The target was a protein from Mucilaginibacter containing a 2Fe-2S ferredoxin-type domain. Its site combined a largely nonpolar, cysteine-bearing loop with a short helix and the loop that follows it.

Target sequence: MHSERKIEFKAYDTDGDWRIVEASADARLSLMDILRSNGFDIKGVCGGLALCGTCIVKVISGTGELAPPNDDEAAMLEMLPDAGTGSRLACQLPLSLSMNEMVFGLQNYE

Starting sequence of the 84-residue helical minibinder: STKRAFQEILIKIIEAIKSPEDLKRFARLVLPFIKAWRKIKSKEEAERILKELEKEFKEVVEDPKDVKELIRIMRRMFREKLAQ

A model of the two together, with the target as the first chain:
Amino acid sequence: MHSERKIEFKAYDTDGDWRIVEASADARLSLMDILRSNGFDIKGVCGGLALCGTCIVKVISGTGELAPPNDDEAAMLEMLPDAGTGSRLACQLPLSLSMNEMVFGLQNYE
Amino acid sequence: STKRAFQEILIKIIEAIKSPEDLKRFARLVLPFIKAWRKIKSKEEAERILKELEKEFKEVVEDPKDVKELIRIMRRMFREKLAQ
């Protein structure tokens, strides 16, 4: 009945190179976890506490498919010098089927 | 900028904290500060908040120079907010 729930998304690394990333939505991992495991230049200094902002990403395509940031993520994004429209903290984004075919960019991806 | 200085001192402190429990304590102080900063109405209120935060930060941040710098930056953030 149910099959494995796989997703594919595109992500630009900090040097502008991009890759298609495959992941399982059932893995209980965050976007930060998958990007790091795929060798992207994403630091995540605070280990996912939404405290340091080193996991910031821009949602280039598909923003409407994501739940809005909660109060803690929104507060932290407001205080980050590099945050703008479409910015999210990758550590606060659990993998989900809604990420299929989305496009993300790391800081300075262009 | 003040936001960049804030991020930089937070990263420095986070990297120096060795205990996951202390890191969580630190996070529980920083996020309420941001929320208080958004609503700040007076210099007197800001100084009361900073006084309490300094006491709490000293319990989780080993280097007292880092606490002083964090409080200095937070005070500047309040001043800039109140000047708007």

The binder's first two helices covered the target's loop residues from Val45 to Thr54, its helix from Asp71 to Met79, and Leu80 to Asp82 just beyond. All structures were predicted, and every verdict on binding came from computed assessments of their interfaces, not from measurement. Each variant carried mutations in the binder and was compared with the parent, the best design up to that point.

The first variant, with glutamate in place of Phe6 and tryptophan in place of Leu10 in helix 1, came out behind in the prediction. Phe6 had rested against the target's Met79, whereas glutamate found no lasting partner. Trp10 reached Met79 and hydrogen-bonded to the target's Leu51 backbone, but the binder's Lys3 and Gln7 lost their hydrogen bonds to the backbones of Glu78 and Cys52. Either mutation could have been responsible.

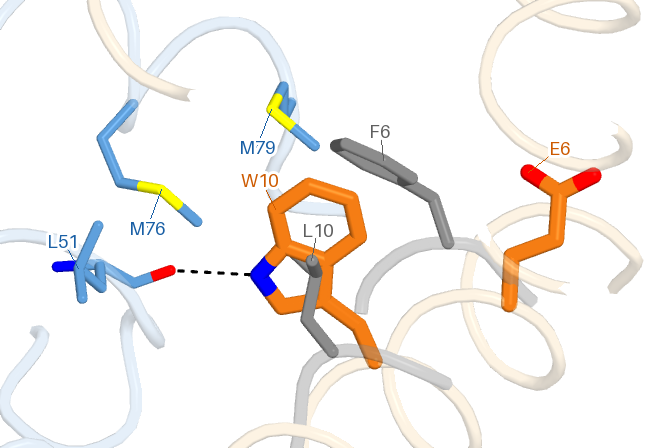
Glu6 and Trp10 near the target's Leu51, Met76 and Met79, with old side chains gray, new ones orange and target residues blue. Throughout, dashed lines are the polar contacts of just the one model drawn; the text goes by what most predictions agree on, which may be fewer bonds.

Tyrosine in place of Ile14, together with tryptophan in place of Ile34, was predicted to destabilize the complex severely. In helix 1, Tyr14 exchanged contact with the target's Leu51 for Cys52, while in helix 2, Trp34 lost the target's Met76. The binder's Gln7 also lost its hydrogen bond. Two bulky rings may have crowded the interface, though their effects could not be separated.

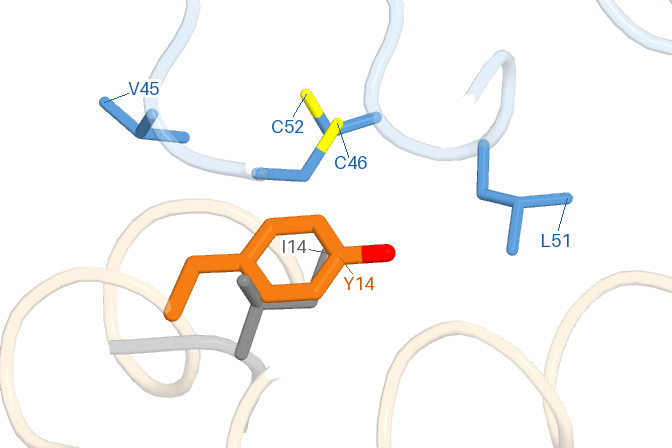
Tyrosine in place of Ile14, beside the target's Val45, Cys46, Leu51 and Cys52.

Arginine in place of Glu8 left the prediction essentially unchanged. Neither side chain at this helix 1 position made steady contact with the target, which probably explains why reversing the charge mattered so little.

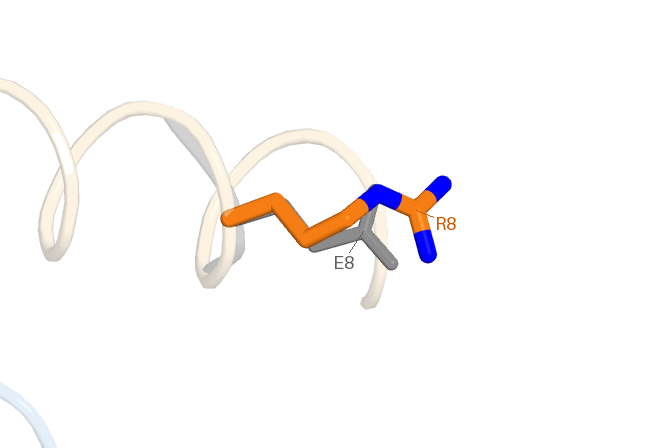
Arginine in place of Glu8, with no target residue close enough to draw.

With tyrosine in place of Lys3, affinity was expected to fall sharply. Near the start of helix 1, the lysine had hydrogen-bonded to the target's Glu78 backbone and lain against Met79 and Pro81. Tyrosine kept only Met79, and the binder's Gln7 also lost Pro81. A flexible, positive side chain seemed better suited to the end of the target helix, where backbone carbonyls tend to be exposed.

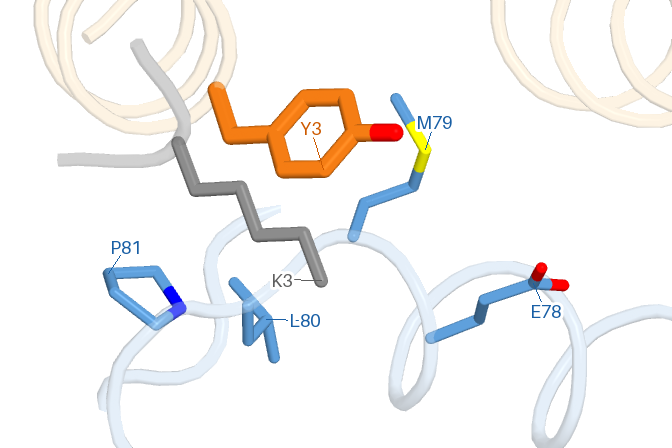
Tyrosine in place of Lys3, near the target's Glu78, Met79, Leu80 and Pro81.

Alanine in place of Ile34 was predicted to stabilize the complex. It kept the target's Ala75 and Met79 and gave up Met76, which the binder's Val30 picked up. The binder's Ala27 also gained Leu49, and Lys3 gained Leu80. The smaller side chain plausibly let helix 2 settle more snugly against the target. This variant became the parent.

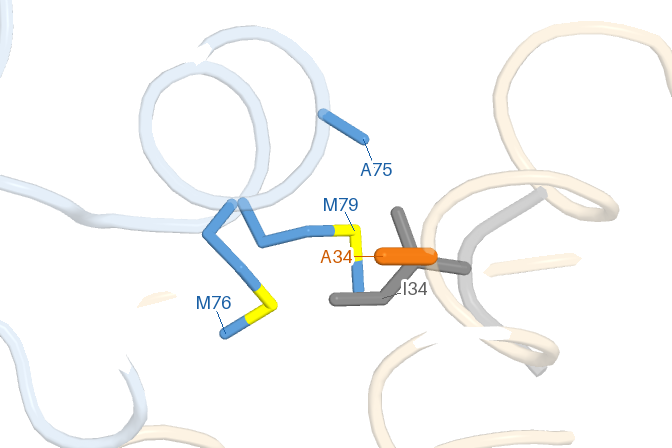
Alanine in place of Ile34, facing the target's Ala75, Met76 and Met79.

Lysine in place of Ile14 was predicted to be harmful. In the parent, the isoleucine touched the target's Val45, Cys46, Leu51 and Cys52. Lysine lost both cysteines, and the binder's Gln7 no longer hydrogen-bonded to Cys52. A slender, charged side chain was probably a poor substitute for a branched hydrocarbon on this nonpolar patch.

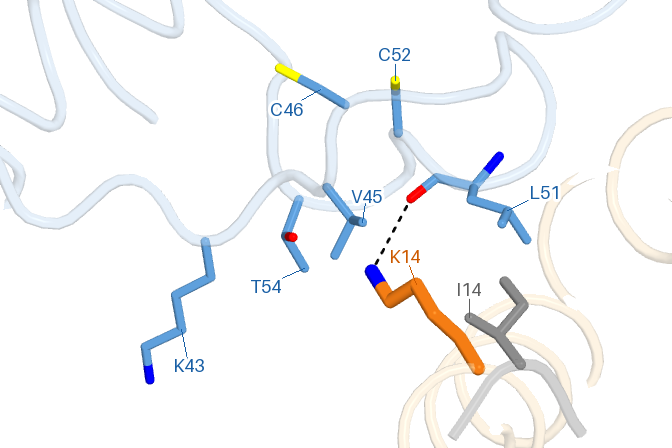
Lysine in place of Ile14, among the target's Lys43, Val45, Cys46, Leu51, Cys52 and Thr54.

A variant with phenylalanine in place of Leu23 and tyrosine in place of Trp37, both in helix 2, came out behind the parent in the prediction. Phe23 added the target's Cys46 and Leu51 to the existing Leu49 contact. Tyr37 kept Met79 but lost Glu78, and the binder's Lys35 stopped leaning on the target's Asp72. These changes did not clearly explain the result or single out either mutation.

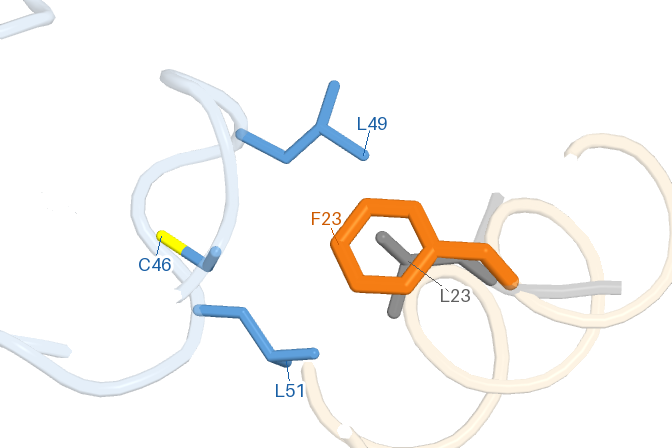
Phenylalanine in place of Leu23, beside the target's Cys46, Leu49 and Leu51.

Tryptophan in place of Ile14 was expected to reduce affinity. The indole hydrogen-bonded to the target's Val45 backbone and reached Leu49, but lost Cys52. Meanwhile, the binder's Leu23 and Phe26 lost their contacts with Leu49 and Leu51, respectively. The ring appeared to make its gains at its neighbors' expense, suggesting that this position needed a compact shape as well as hydrophobicity.

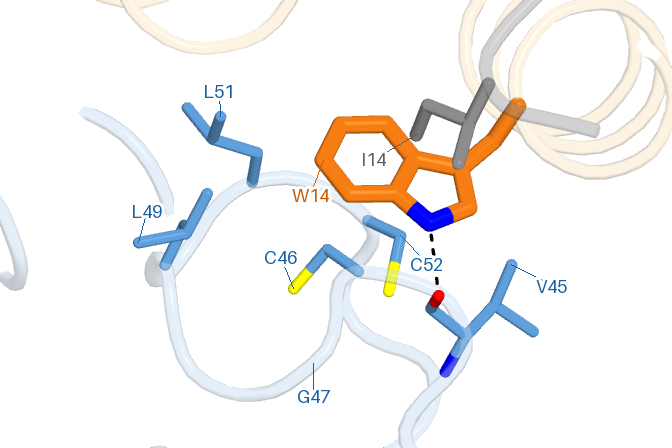
Tryptophan in place of Ile14, against the target's Val45, Cys46, Gly47, Leu49, Leu51 and Cys52.

Methionine in place of Leu23, combined with glutamate in place of Ala34, fell far behind in the prediction. Met23 touched the target's Leu49 just as leucine had. Glu34 reached the target's Met76, but the binder lost the Val30–Met76 and Ala27–Leu49 contacts that had arrived with alanine. A larger, charged group among nonpolar residues was the likelier cause, although it was not tested alone.

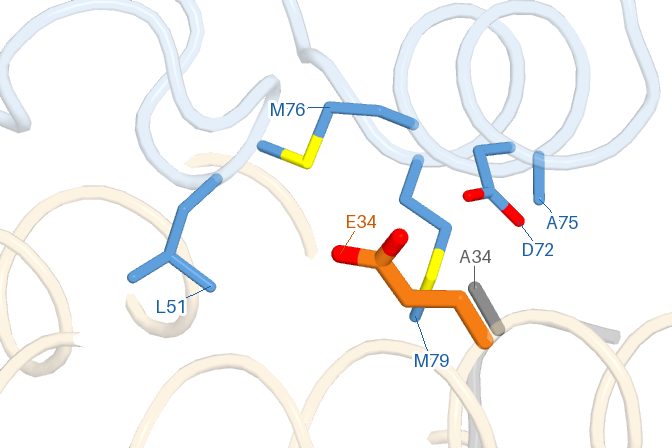
Glutamate in place of Ala34, near the target's Leu51, Asp72, Ala75, Met76 and Met79.

Leucine in place of Lys24 and tyrosine in place of Ala27 were together predicted to be harmless, without being helpful. At these helix 2 positions, Leu24 only grazed the target's Leu49, as lysine had, and Tyr27 kept alanine's contacts with Leu49 and Leu51. The binder's Lys35 and Arg38 gained salt bridges to the target's Asp71, to no net advantage. The parent was retained.

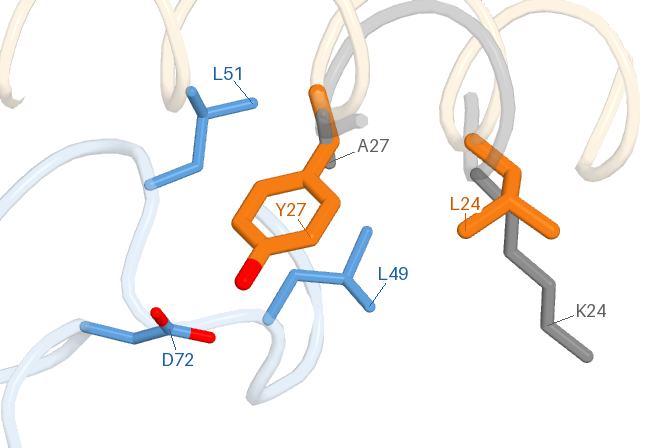
Leu24 and Tyr27 near the target's Leu49, Leu51 and Asp72.

Glycine in place of Pro32, paired with histidine in place of Trp37, was expected to enhance affinity. Position 32 had no steady target contact before or after. His37 kept the target's Met79 and lost Glu78, while the binder's Lys35 ceased to lean on Asp72. The same losses had accompanied Tyr37, so the contacts did not explain the gain. Removing proline may have eased strain in helix 2, or the smaller ring may have fitted better, but neither mutation was isolated. Both were carried into the new parent.

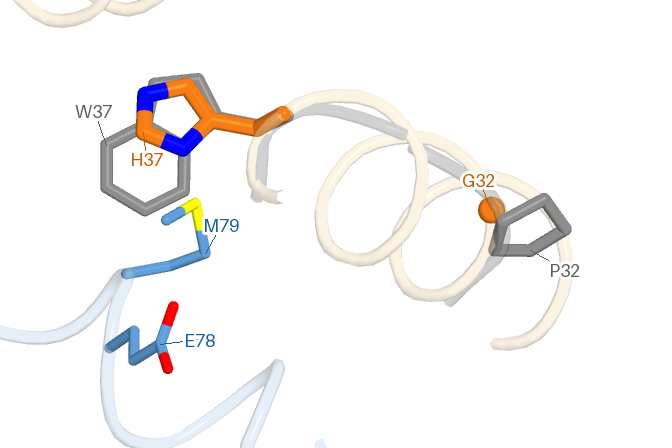
Gly32 and His37, with the target's Glu78 and Met79.

Arginine in place of Lys24 and arginine in place of Glu69 made no appreciable difference to the prediction. Position 24 still only brushed the target's Leu49, and position 69, in helix 4, had no lasting contact with either charge.

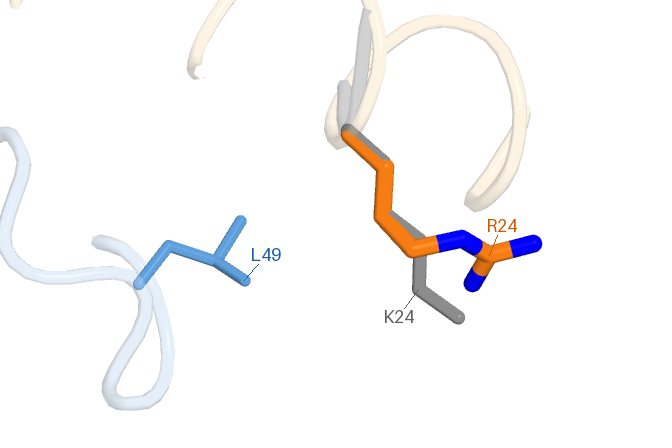
Arginine in place of Lys24, near the target's Leu49.

On its own, arginine in place of Lys24 also came out level in the prediction. It kept the positive charge and the marginal contact with the target's Leu49, consistent with a tolerant position at the rim.

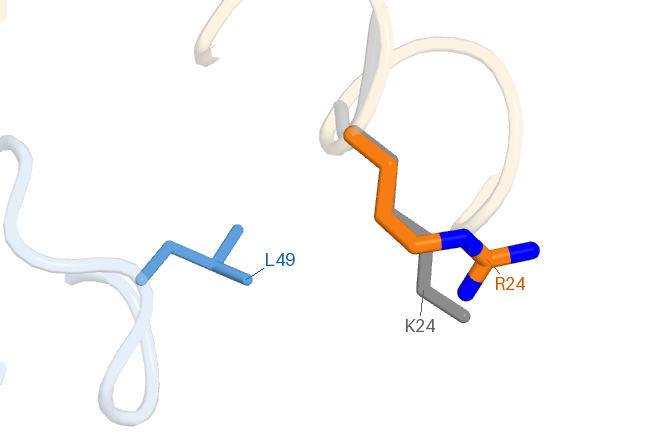
The single mutation, arginine in place of Lys24, beside the target's Leu49.

Tryptophan in place of Gln7 was predicted to destabilize the complex. This helix 1 position kept a hydrogen bond to the target's Cys52 backbone and contact with Pro81, but traded Leu80 for Tyr109. The binder's Ile11 also gained Cys52. Since the hydrogen bond survived, glutamine's narrower shape or its contact with Leu80 may have mattered too.

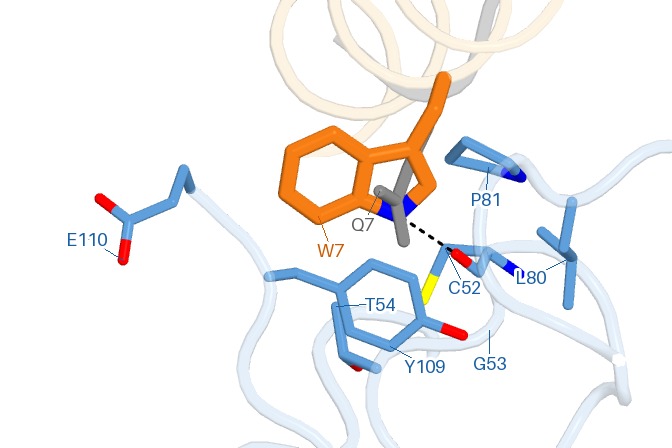
Tryptophan in place of Gln7, among the target's Cys52, Gly53, Thr54, Leu80, Pro81, Tyr109 and Glu110.

Lysine in place of Asp22 had no clear effect on predicted affinity. Neither residue engaged the target steadily from this spot early in helix 2, and the parent stayed as it was.

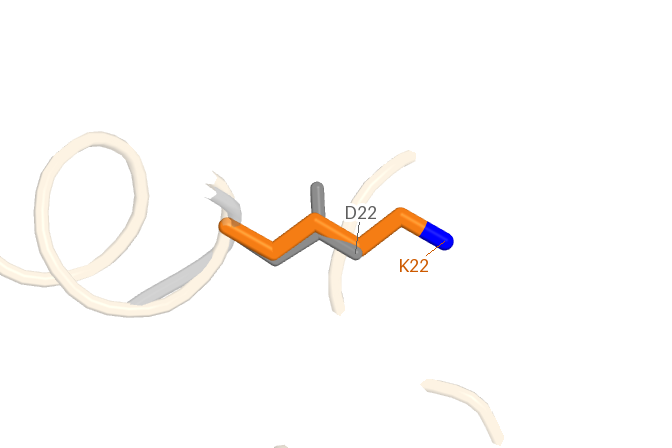
Lysine in place of Asp22, with no target residue close enough to draw.

Arginine in place of Ile11, along with phenylalanine in place of Leu31, was predicted to be very harmful. In helix 1, Ile11 had only skimmed the target's Val45, Cys52 and Thr54, whereas arginine lay against Cys52. In helix 2, Phe31 kept the target's Asp72 and Met76 and added Leu51. The added contacts did not account for the setback, though a charge beside the cysteine loop or an oversized ring could have contributed.

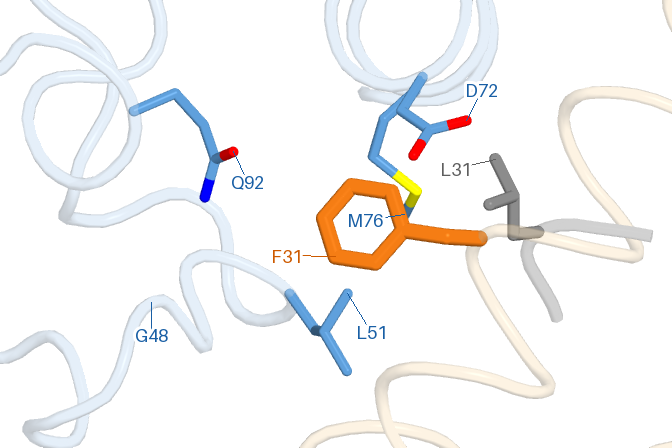
Phenylalanine in place of Leu31, near the target's Gly48, Leu51, Asp72, Met76 and Gln92.

Lysine in place of Arg38 was predicted to leave stability about the same. This helix 2 position lost its packing against the target's Ala75 and Glu78 but kept the Glu78 salt bridge, and the binder's Lys35 regained packing against Asp72. Either positive side chain appeared adequate, and arginine was retained.

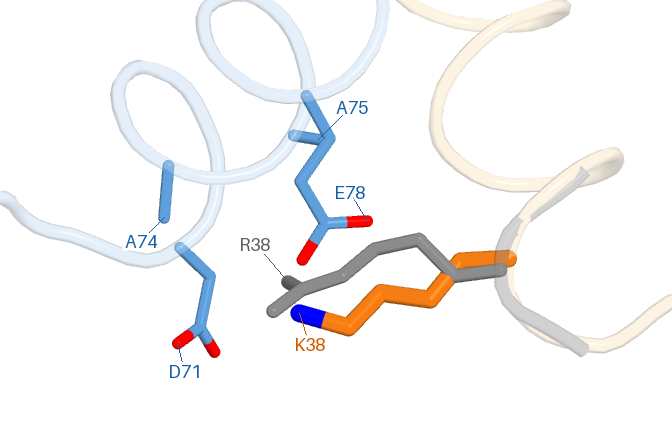
Lysine in place of Arg38, near the target's Asp71, Ala74, Ala75 and Glu78.

The best design carried glycine in place of Pro32, alanine in place of Ile34 and histidine in place of Trp37. It came out far ahead of the start in the prediction, with a confidently modelled interface.

Final sequence: STKRAFQEILIKIIEAIKSPEDLKRFARLVLGFAKAHRKIKSKEEAERILKELEKEFKEVVEDPKDVKELIRIMRRMFREKLAQ

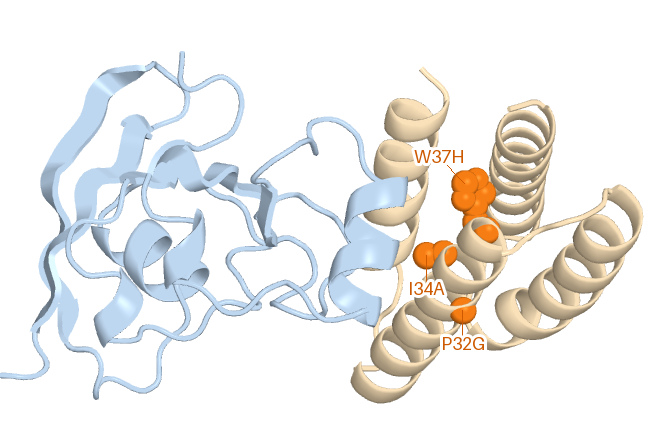
The final complex, with the target pale blue, the binder pale orange and side chains that differ from the start as orange spheres.

Overall, the predictions favored a close nonpolar fit bordered by polar contacts. On the cysteine loop, they favored compact, hydrophobic isoleucine at binder position 14, with Leu23, Phe26, Ala27 and Val30 covering the target's Leu49 and Leu51. Against the target helix, they favored small alanine at 34, with Val30 and Leu31 on Met76, and Phe6, Phe33, His37 and Met77 around Met79. Histidine at 37 was supported only together with glycine at 32.

At the border, the favored design used Lys3 and Gln7 to hydrogen-bond to the target's backbone, and positive side chains at 4, 35 and 38 to pair with its Asp82, Asp72 and Glu78. Binder positions 8, 22, 24 and 69 tolerated the changes tried. The predictions argued against large rings at 3, 7 and 14 and a charge at 14 and, less certainly, against bulk or charge at 34. On this target, extra contacts from larger side chains did not by themselves improve predicted binding.